# Nanobody mutations at a rhodanese interface

The target is rhodanese from Aerococcus.

Target sequence: MNQVTIEEFYDIVKADGSVNILDVRPRELYEEGHVPGAVHFPLSEIEDHLDDLDKDQVYYVICHDGKGSKKGTEILDKNGFNAINVEKGVPDYPGELEK

Starting nanobody, numbered sequentially along the chain: QVQLQESGGGLVQAGGSLRLSCAVSGITVSSAFMYWYRQAPGKQRELVAIIHINGRTIYADSAKGRFTISRDNTKNTVYLQMDNLKPEDTAVYYCNALRSGVKYWGQGTQVTVSS

In silico complex, binder last:
């Protein structure tokens, strides 16, 4: 699976704030603060909402500690999507978060 | 064995242009996420440009409008066209590939922009 460090991810978001980001954390954590532009896409619901995603796009997958996003990336990979896991998670993100 | 070899650096006056090349062997450039980074003396390495597997390009603010990343699948090569160069663009430029969870780095090519 393809992965980037949280520091590399920060550089990418700074360069293009419109990159596709899927936040797979529970809704409560997402609403407390998330990477700017991230779409809430809970891990437990990924397979139910694959039709909302585009196989021609690239998705960066982030969670709290890297474990949920790794599982989410695996699900997306198995279903033919272009996904990149973000190592670590939102608590380690060096940039400002949005609500 | 995967190898990335940058070339095309050199000394250029401000306002000039250079085209960097990253010749790749051992993997196909269209199957990898390809990056250009640069590192000036005493500074951290910074992102310059990305070309994703699907061909989408992303540019750092310092590169937008002046630099263009592209790839030639026939030559298995990635390019960075750099126009309207400025002294602050002086750095070692690195090619980087991400494929199947592995990162590959070139040795870098020096770009020096004189005022």
């Amino acid at each position: 699976m393809n992965q980037v460090t949280i520091e590399e991810f920060y550089d990418i978001v700074k360069a293009d704030g419109s990159v596709n980001i899927l936040d797979v954390r529970p809704r409560e954590l997402y609403e407390e603060g998330h990477v700017p532009g991230a779409v809430h896409f809970p891990l437990s619901e990924i397979e139910d909402h694959l039709d909302d995603l585009d196989k021609d796009q690239v998705y960066y997958v982030i969670c709290h500690d890297g474990k949920g996003s790794k599982k989410g990336t695996e699900i997306l990979d198995k279903n033919g999507f272009n996904a990149i896991n973000v190592e670590k998670g939102v608590p380690d993100y060096p940039g400002e978060l949005e609500k | 064995q995967v190898q990335l070899q940058e070339s095309g650096g050199g000394l250029v006056q401000a306002g000039g242009s250079l085209r960097l090349s990253c010749a790749v062997s051992g993997i196909t450039v269209s199957s990898a996420f390809m990056y250009w980074y640069r590192q000036a003396p005493g500074k951290q390495r910074e992102l310059v440009a990305i070309i994703h597997i699907n061909g989408r390009t992303i540019y750092a603010d310092s590169a937008k409008g002046r630099f263009t990343i592209s790839r030639d699948n026939t030559k298995n090569t990635v390019y960075l066209q750099m126009d309207n160069l400025k002294p602050e663009d002086t750095a070692v430029y690195y090619c980087n590939a991400l494929r199947s969870g592995v990162k590959y780095w070139g040795q870098g090519t020096q770009v020096t922009v004189s005022s």

All structures and outcomes here are computed rather than measured, so every effect on binding is a prediction.

## The CDR3 and CDR2 loops

The first candidate, G101H in the binder's CDR3, is inferior by the score to the starting design, which serves as the template. The mutation replaces a flexible glycine with a residue bearing an imidazole ring. Neither design is placed reliably on the target, so no contact explains the difference.

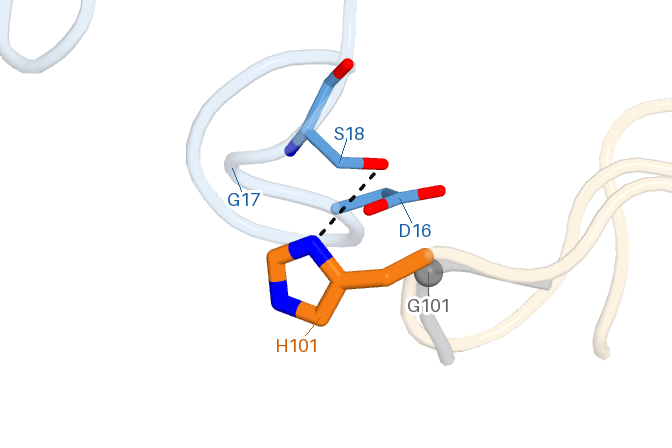
G101H near target Asp16, Gly17 and Ser18, with the template overlaid on the candidate's pose, the old side chain in gray, the new in orange and target residues in blue. In every panel, a dashed line is a polar contact in that particular model; the text goes by what most predictions agree on, which may be fewer bonds.

N54Q/R56N/L98I is disfavored by the calculation. In CDR2 it lengthens an amide side chain and removes a positive charge, while in CDR3 it moves a hydrophobic branch closer to the backbone. The binding mode is uncertain before and after, and the mutations cannot be judged separately.

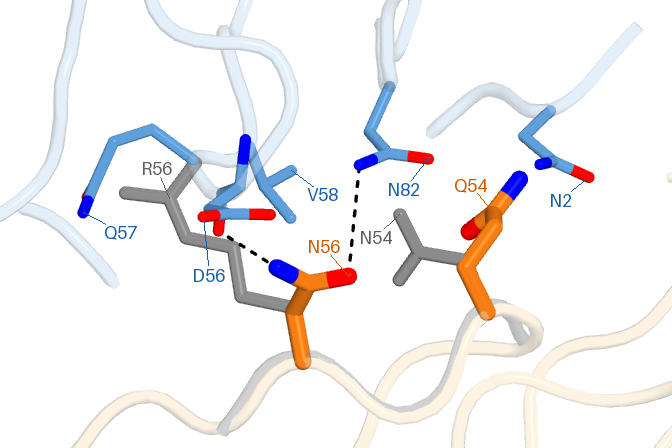
N54Q and R56N with target Asn2, Asp56, Gln57, Val58 and Asn82, the template overlaid on the candidate's pose.

N54R/I58V/L98V is predicted to weaken binding. It adds a positive charge to CDR2 and shortens an aliphatic side chain in each of CDR2 and CDR3. With no dependable placement, the loss cannot be traced to any target residue.

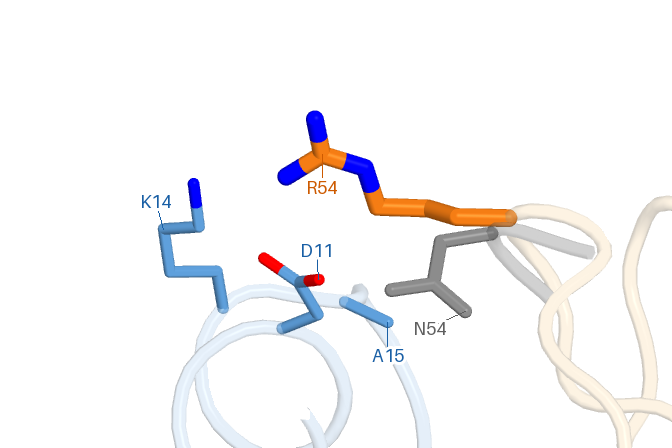
N54R with target Asp11, Lys14 and Ala15, the template overlaid on the candidate's pose.

The single mutation L98S is inferior by the score. Serine offers a small hydroxyl group in place of leucine's hydrocarbon surface. Losing that surface may matter, although the docking is too uncertain to show where.

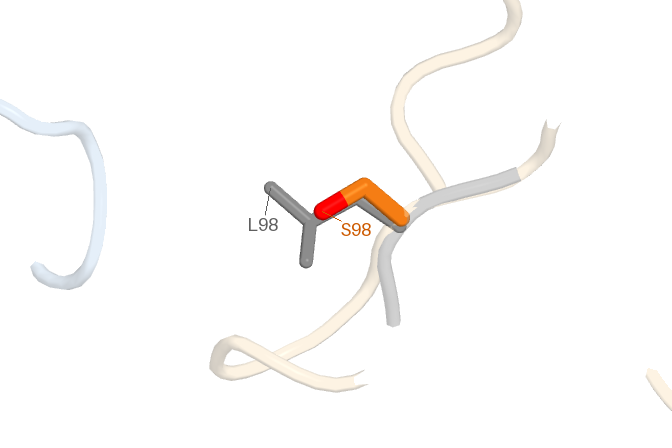
L98S, with the template overlaid on the candidate's pose and no target residue near enough to draw.

L98F is disfavored as well. Phenylalanine keeps binder position 98 hydrophobic but makes it larger and flatter, and the binding mode remains unresolved. Since both a smaller and a larger residue lose ground, leucine's particular size and shape may suit this position.

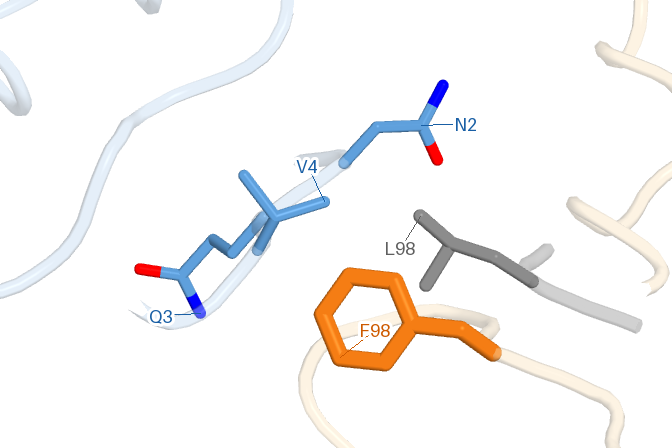
L98F beside target Asn2, Gln3 and Val4.

G101E is predicted to weaken binding. No reliable contacts are available to explain this. Glutamate and histidine differ in charge and shape, yet both fare worse than binder Gly101, which suggests a need for glycine's small size or backbone freedom. The starting design remains the template.

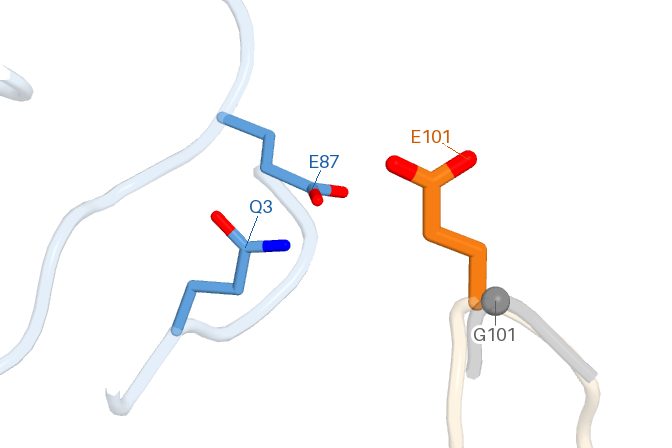
G101E with target Gln3 and Glu87, the template overlaid on the candidate's pose.

## CDR1 and its neighbouring loops

With Y35T in CDR1, the modelled interface improves, and this candidate becomes the template. The nanobody now adopts a well-defined position on the target, although its Thr35 makes no consistent contact there. The benefit is therefore probably indirect: removing the bulky tyrosine ring may let the surrounding binder surface settle against the target.

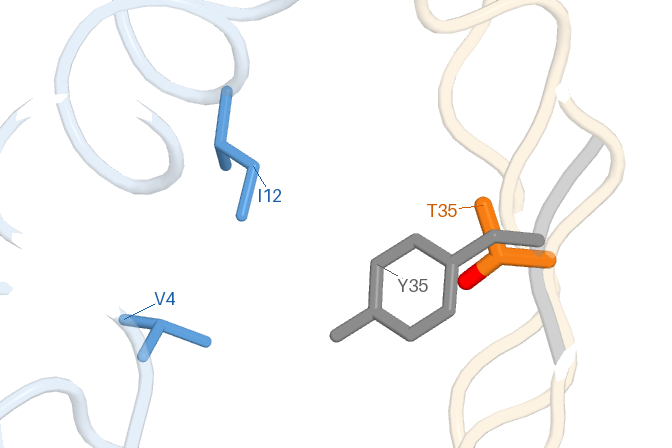
Y35T with target Val4 and Ile12.

K103D in CDR3 is strongly disfavored by the calculation. In the template, binder Lys103 forms a salt bridge with Glu8 on a target helix. Aspartate reverses the charge, and the candidate has no reliable placement. The likely cause is that an attraction to the acidic target residue becomes a repulsion.

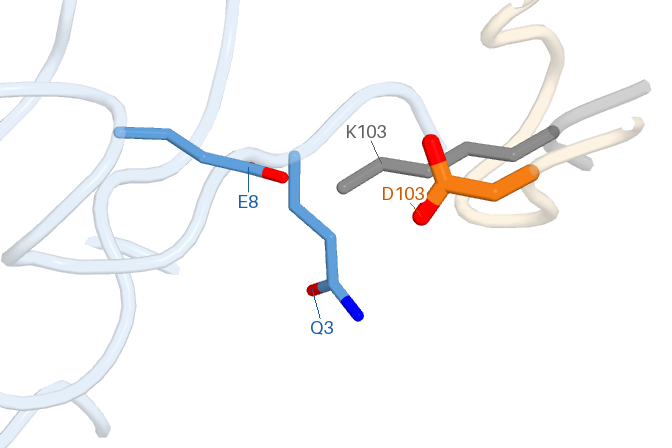
K103D with target Gln3 and Glu8.

With N54K/R56F/G101Y, the modelled interface deteriorates sharply. In the template, binder Asn54 hydrogen-bonds to the backbone of target Asp56, and the backbone of binder Gly101 bonds to target Asn2. Binder Arg56 engages a target loop, forming a salt bridge with Asp16, hydrogen-bonding to the backbone and side chain of Ser18, and resting against Val19. The candidate alters all these sites and loses its defined binding mode, so no single mutation can be blamed.

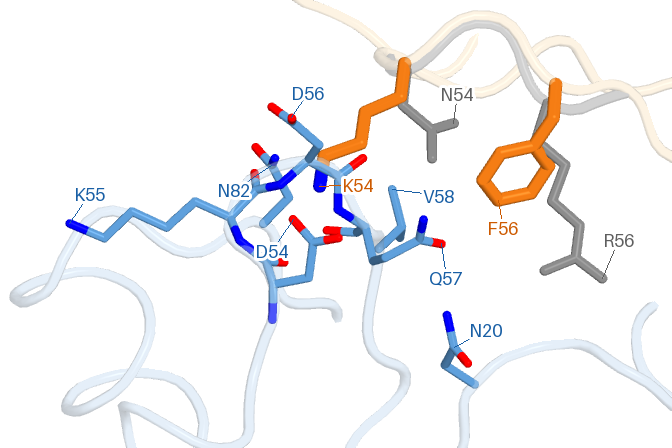
N54K and R56F overlaid on the template's pose, near target residues including Asn20, Asp56, Gln57 and Val58.

R56G/L98V/G101L is far inferior by the score. It removes the binder side chain that reaches target Asp16, Ser18 and Val19. It also shortens binder Leu98, which lies against target Asn2, and adds bulk at binder Gly101, whose backbone bonds to that same asparagine. Docking becomes uncertain, and disruption of either patch could be responsible.

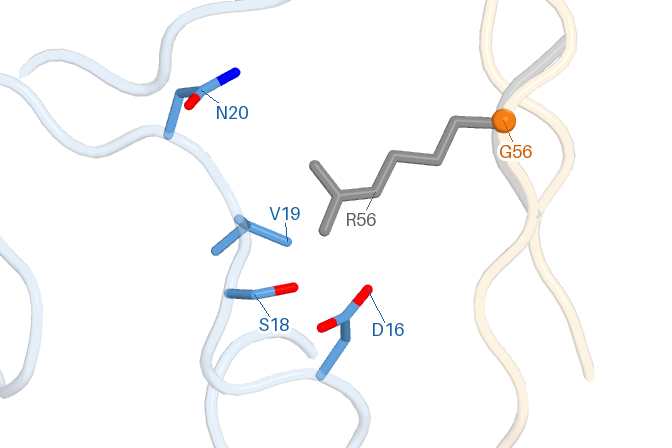
R56G overlaid on the template's pose beside target Asp16, Ser18, Val19 and Asn20.

L98T is predicted to weaken binding. The template's Leu98 sits against target Asn2, whereas the threonine candidate cannot be placed with confidence. Threonine is shorter, more polar and branched next to the backbone. Together with the serine and phenylalanine results, this suggests that leucine's reach and shape matter more than hydrophobicity alone.

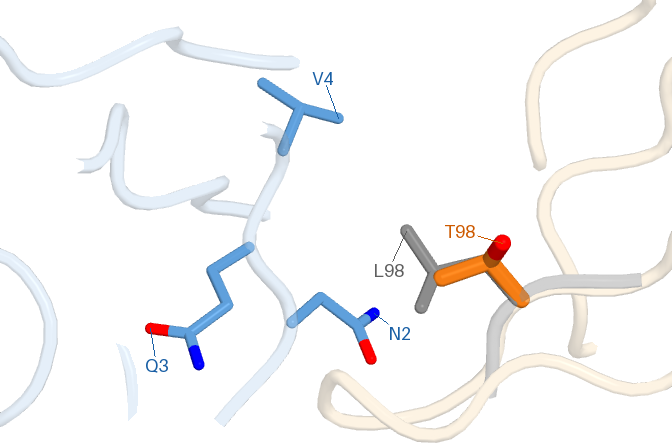
L98T overlaid on the template's pose beside target Asn2, Gln3 and Val4.

F33L/I50W/I58H is heavily disfavored. All three binder positions supply nonpolar packing in the template: Phe33 against target Val58 and Ile84, Ile50 against target Ile12, and Ile58 against target Ala15 and Asp16. The candidate has no settled binding mode. Leucine may cover too little surface, tryptophan may crowd the target helix, or histidine may be too polar, but these effects are not separated.

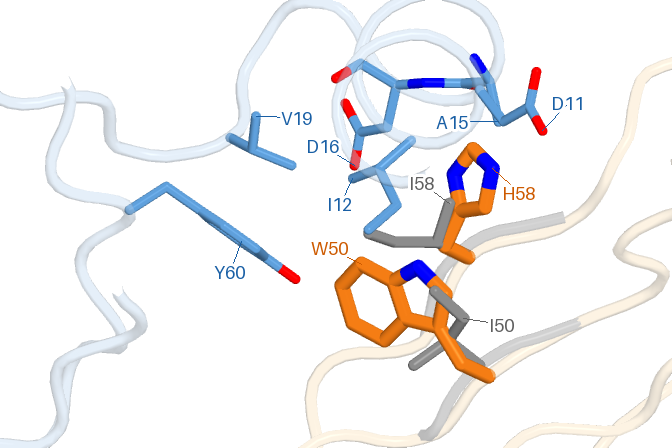
I50W and I58H overlaid on the template's pose, with target Asp11, Ile12, Ala15, Asp16, Val19 and Tyr60.

F33Y/I53N/S100E is predicted to strengthen binding greatly, and these mutations join Y35T in the template. Binder Ile53 only grazes Asn82 on a target strand, whereas the new Asn53 hydrogen-bonds to it, giving the target amide a polar partner. Binder Tyr33 preserves the aromatic packing against target Val58 and Ile84, and binder Glu100 keeps the backbone hydrogen bond that serine makes to target Asn2. The bond from Asn53 is the most visible change, but the gain belongs to the set, since no candidate isolates one member.

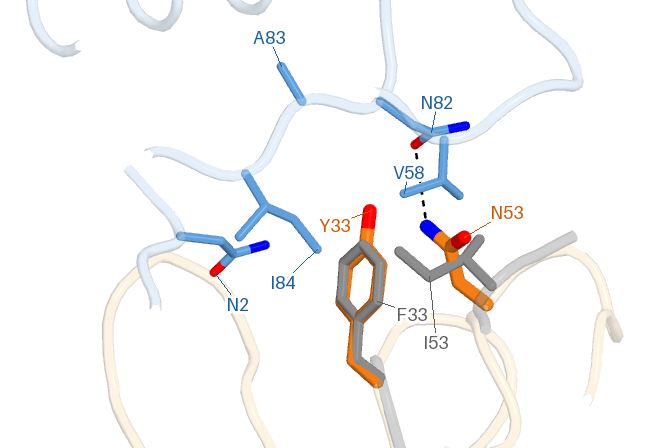
F33Y and I53N with target Asn2, Val58, Asn82, Ala83 and Ile84.

## Around target Asp16 and Asn2

With R56L, the modelled interface deteriorates severely. Leucine cannot reproduce the salt bridge from binder Arg56 to target Asp16 or its hydrogen bonds to target Ser18, and the nanobody's placement becomes unreliable. One plausible reading is that a purely hydrophobic side chain is poorly tolerated beside this largely polar target loop.

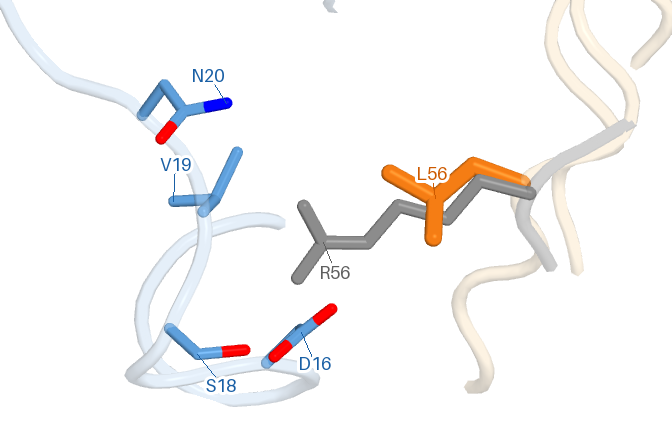
R56L with target Asp16, Ser18, Val19 and Asn20.

Y59R in CDR2 is inferior by the score. Tyrosine and arginine both make only marginal contact with target Ala15, so the contacts do not account for the loss. The aromatic ring may instead help support the binder's own structure.

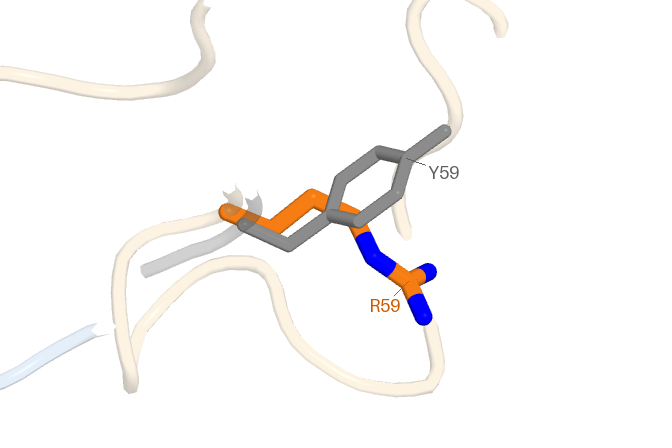
Y59R, with no target residue close enough to be shown.

R99T in CDR3 is favored by the calculation and is carried into the template. Both the old and the new residue merely brush target Asn2, leaving the gain unexplained by direct contacts. A shorter, uncharged side chain might help arrange the loop in which binder Leu98, Glu100 and Gly101 meet that asparagine.

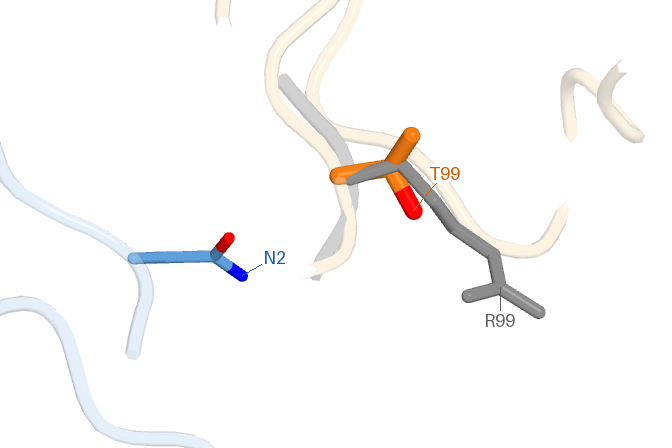
R99T beside target Asn2.

R56N leaves the modelled interface about as favorable as before, and the template keeps arginine. Binder Asn56 gives up the contacts with target Asp16, Ser18 and Val19 and makes only a glancing contact with target Gln57. Arginine's salt bridge and hydrogen bonds therefore appear dispensable in this template. Because asparagine and leucine are similar in size yet fare so differently, polarity is the more likely requirement at this position.

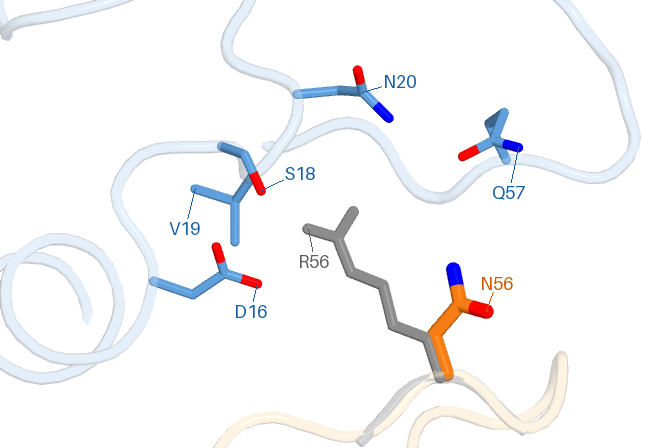
R56N with target Asp16, Ser18, Val19, Asn20 and Gln57.

G101F is predicted to weaken binding substantially. The template's Gly101 hydrogen-bonds through its backbone to target Asn2, and with phenylalanine there is no longer a dependable binding mode. A side chain here may obstruct the close approach of the backbone or restrict the loop's shape. Either reading fits the losses with histidine and glutamate, and those of the combinations containing tyrosine or leucine.

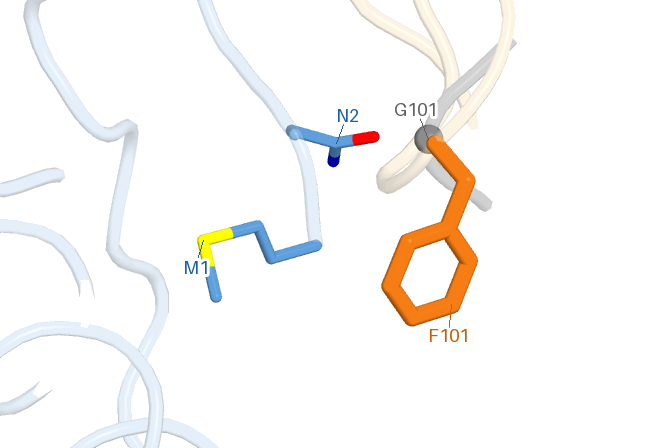
G101F overlaid on the template's pose beside target Met1 and Asn2.

## CDR1 at target Val58 and Ile84

Y33G is far inferior by the score. In the current template, binder Tyr33 lies against target Asn2, Val58 and Ile84, spanning residues that are distant in sequence. With glycine, the nanobody docks differently, and its residue 33 only skims target Asp16. The ring probably helps set the binder's orientation, a role consistent with the similar packing of phenylalanine and tyrosine here.

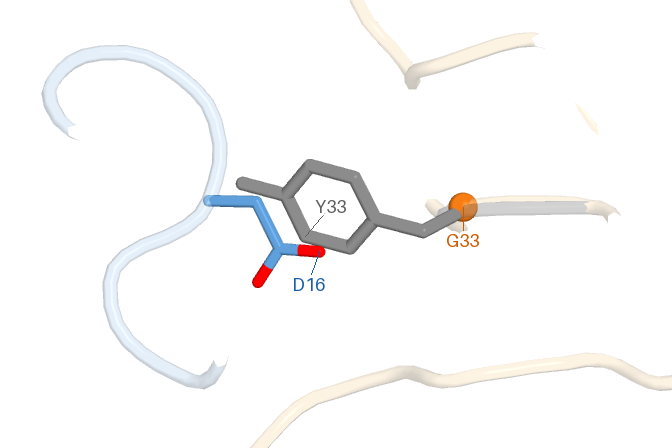
Y33G with target Asp16, the template overlaid on the candidate's pose.

## The whole interface

The best design carries F33Y/Y35T/I53N/R99T/S100E. It is far superior to the starting nanobody by the score, and its interface is modelled with confidence.

Final sequence: QVQLQESGGGLVQAGGSLRLSCAVSGITVSSAYMTWYRQAPGKQRELVAIIHNNGRTIYADSAKGRFTISRDNTKNTVYLQMDNLKPEDTAVYYCNALTEGVKYWGQGTQVTVSS

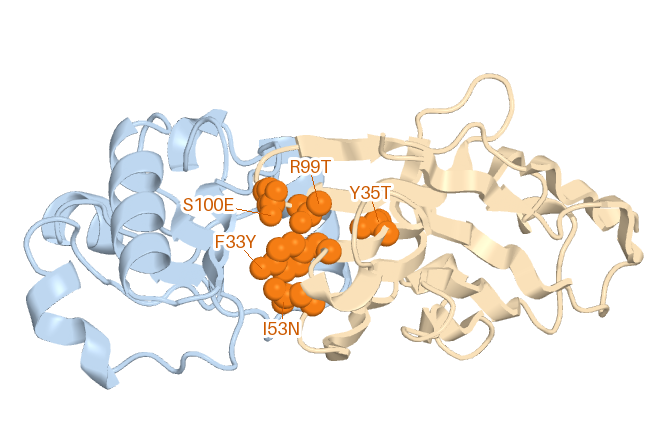
The final complex, with the target in pale blue, the binder in pale orange and the side chains that differ from the start as orange spheres.

The predictions favor an aromatic ring at binder position 33 to cover target Val58 and Ile84, with the smaller threonine in place of tyrosine at nearby position 35. Aliphatic side chains meet the target helix and the residue just beyond it: binder Leu47 lies against target Asp11 and Ile12, binder Ile50 against target Ile12, and binder Ile58 against target Ala15 and Asp16.

Polar partners accompany this packing. Binder His52, Asn53 and Asn54 hydrogen-bond to target Tyr60, Asn82 and the Asp56 backbone, respectively, and the binder's framework Lys64 bonds to the backbone of target Ala15. None of these polar or aliphatic residues is mutated alone, so their individual importance is inferred from the structure. Binder position 56 appears to need a polar side chain, with arginine and asparagine serving about equally.

In CDR3, the calculation favors Leu98 and Gly101 against target Asn2, which also bonds to the backbone of binder Glu100. It prefers threonine to arginine at binder position 99, and a positively charged Lys103 opposite target Glu8. The binder changes to avoid, according to these predictions, are stripping the ring from position 33, placing a hydrophobic residue at 56, exchanging Tyr59 for arginine, replacing Leu98, adding a bulky side chain at 101 and making 103 acidic.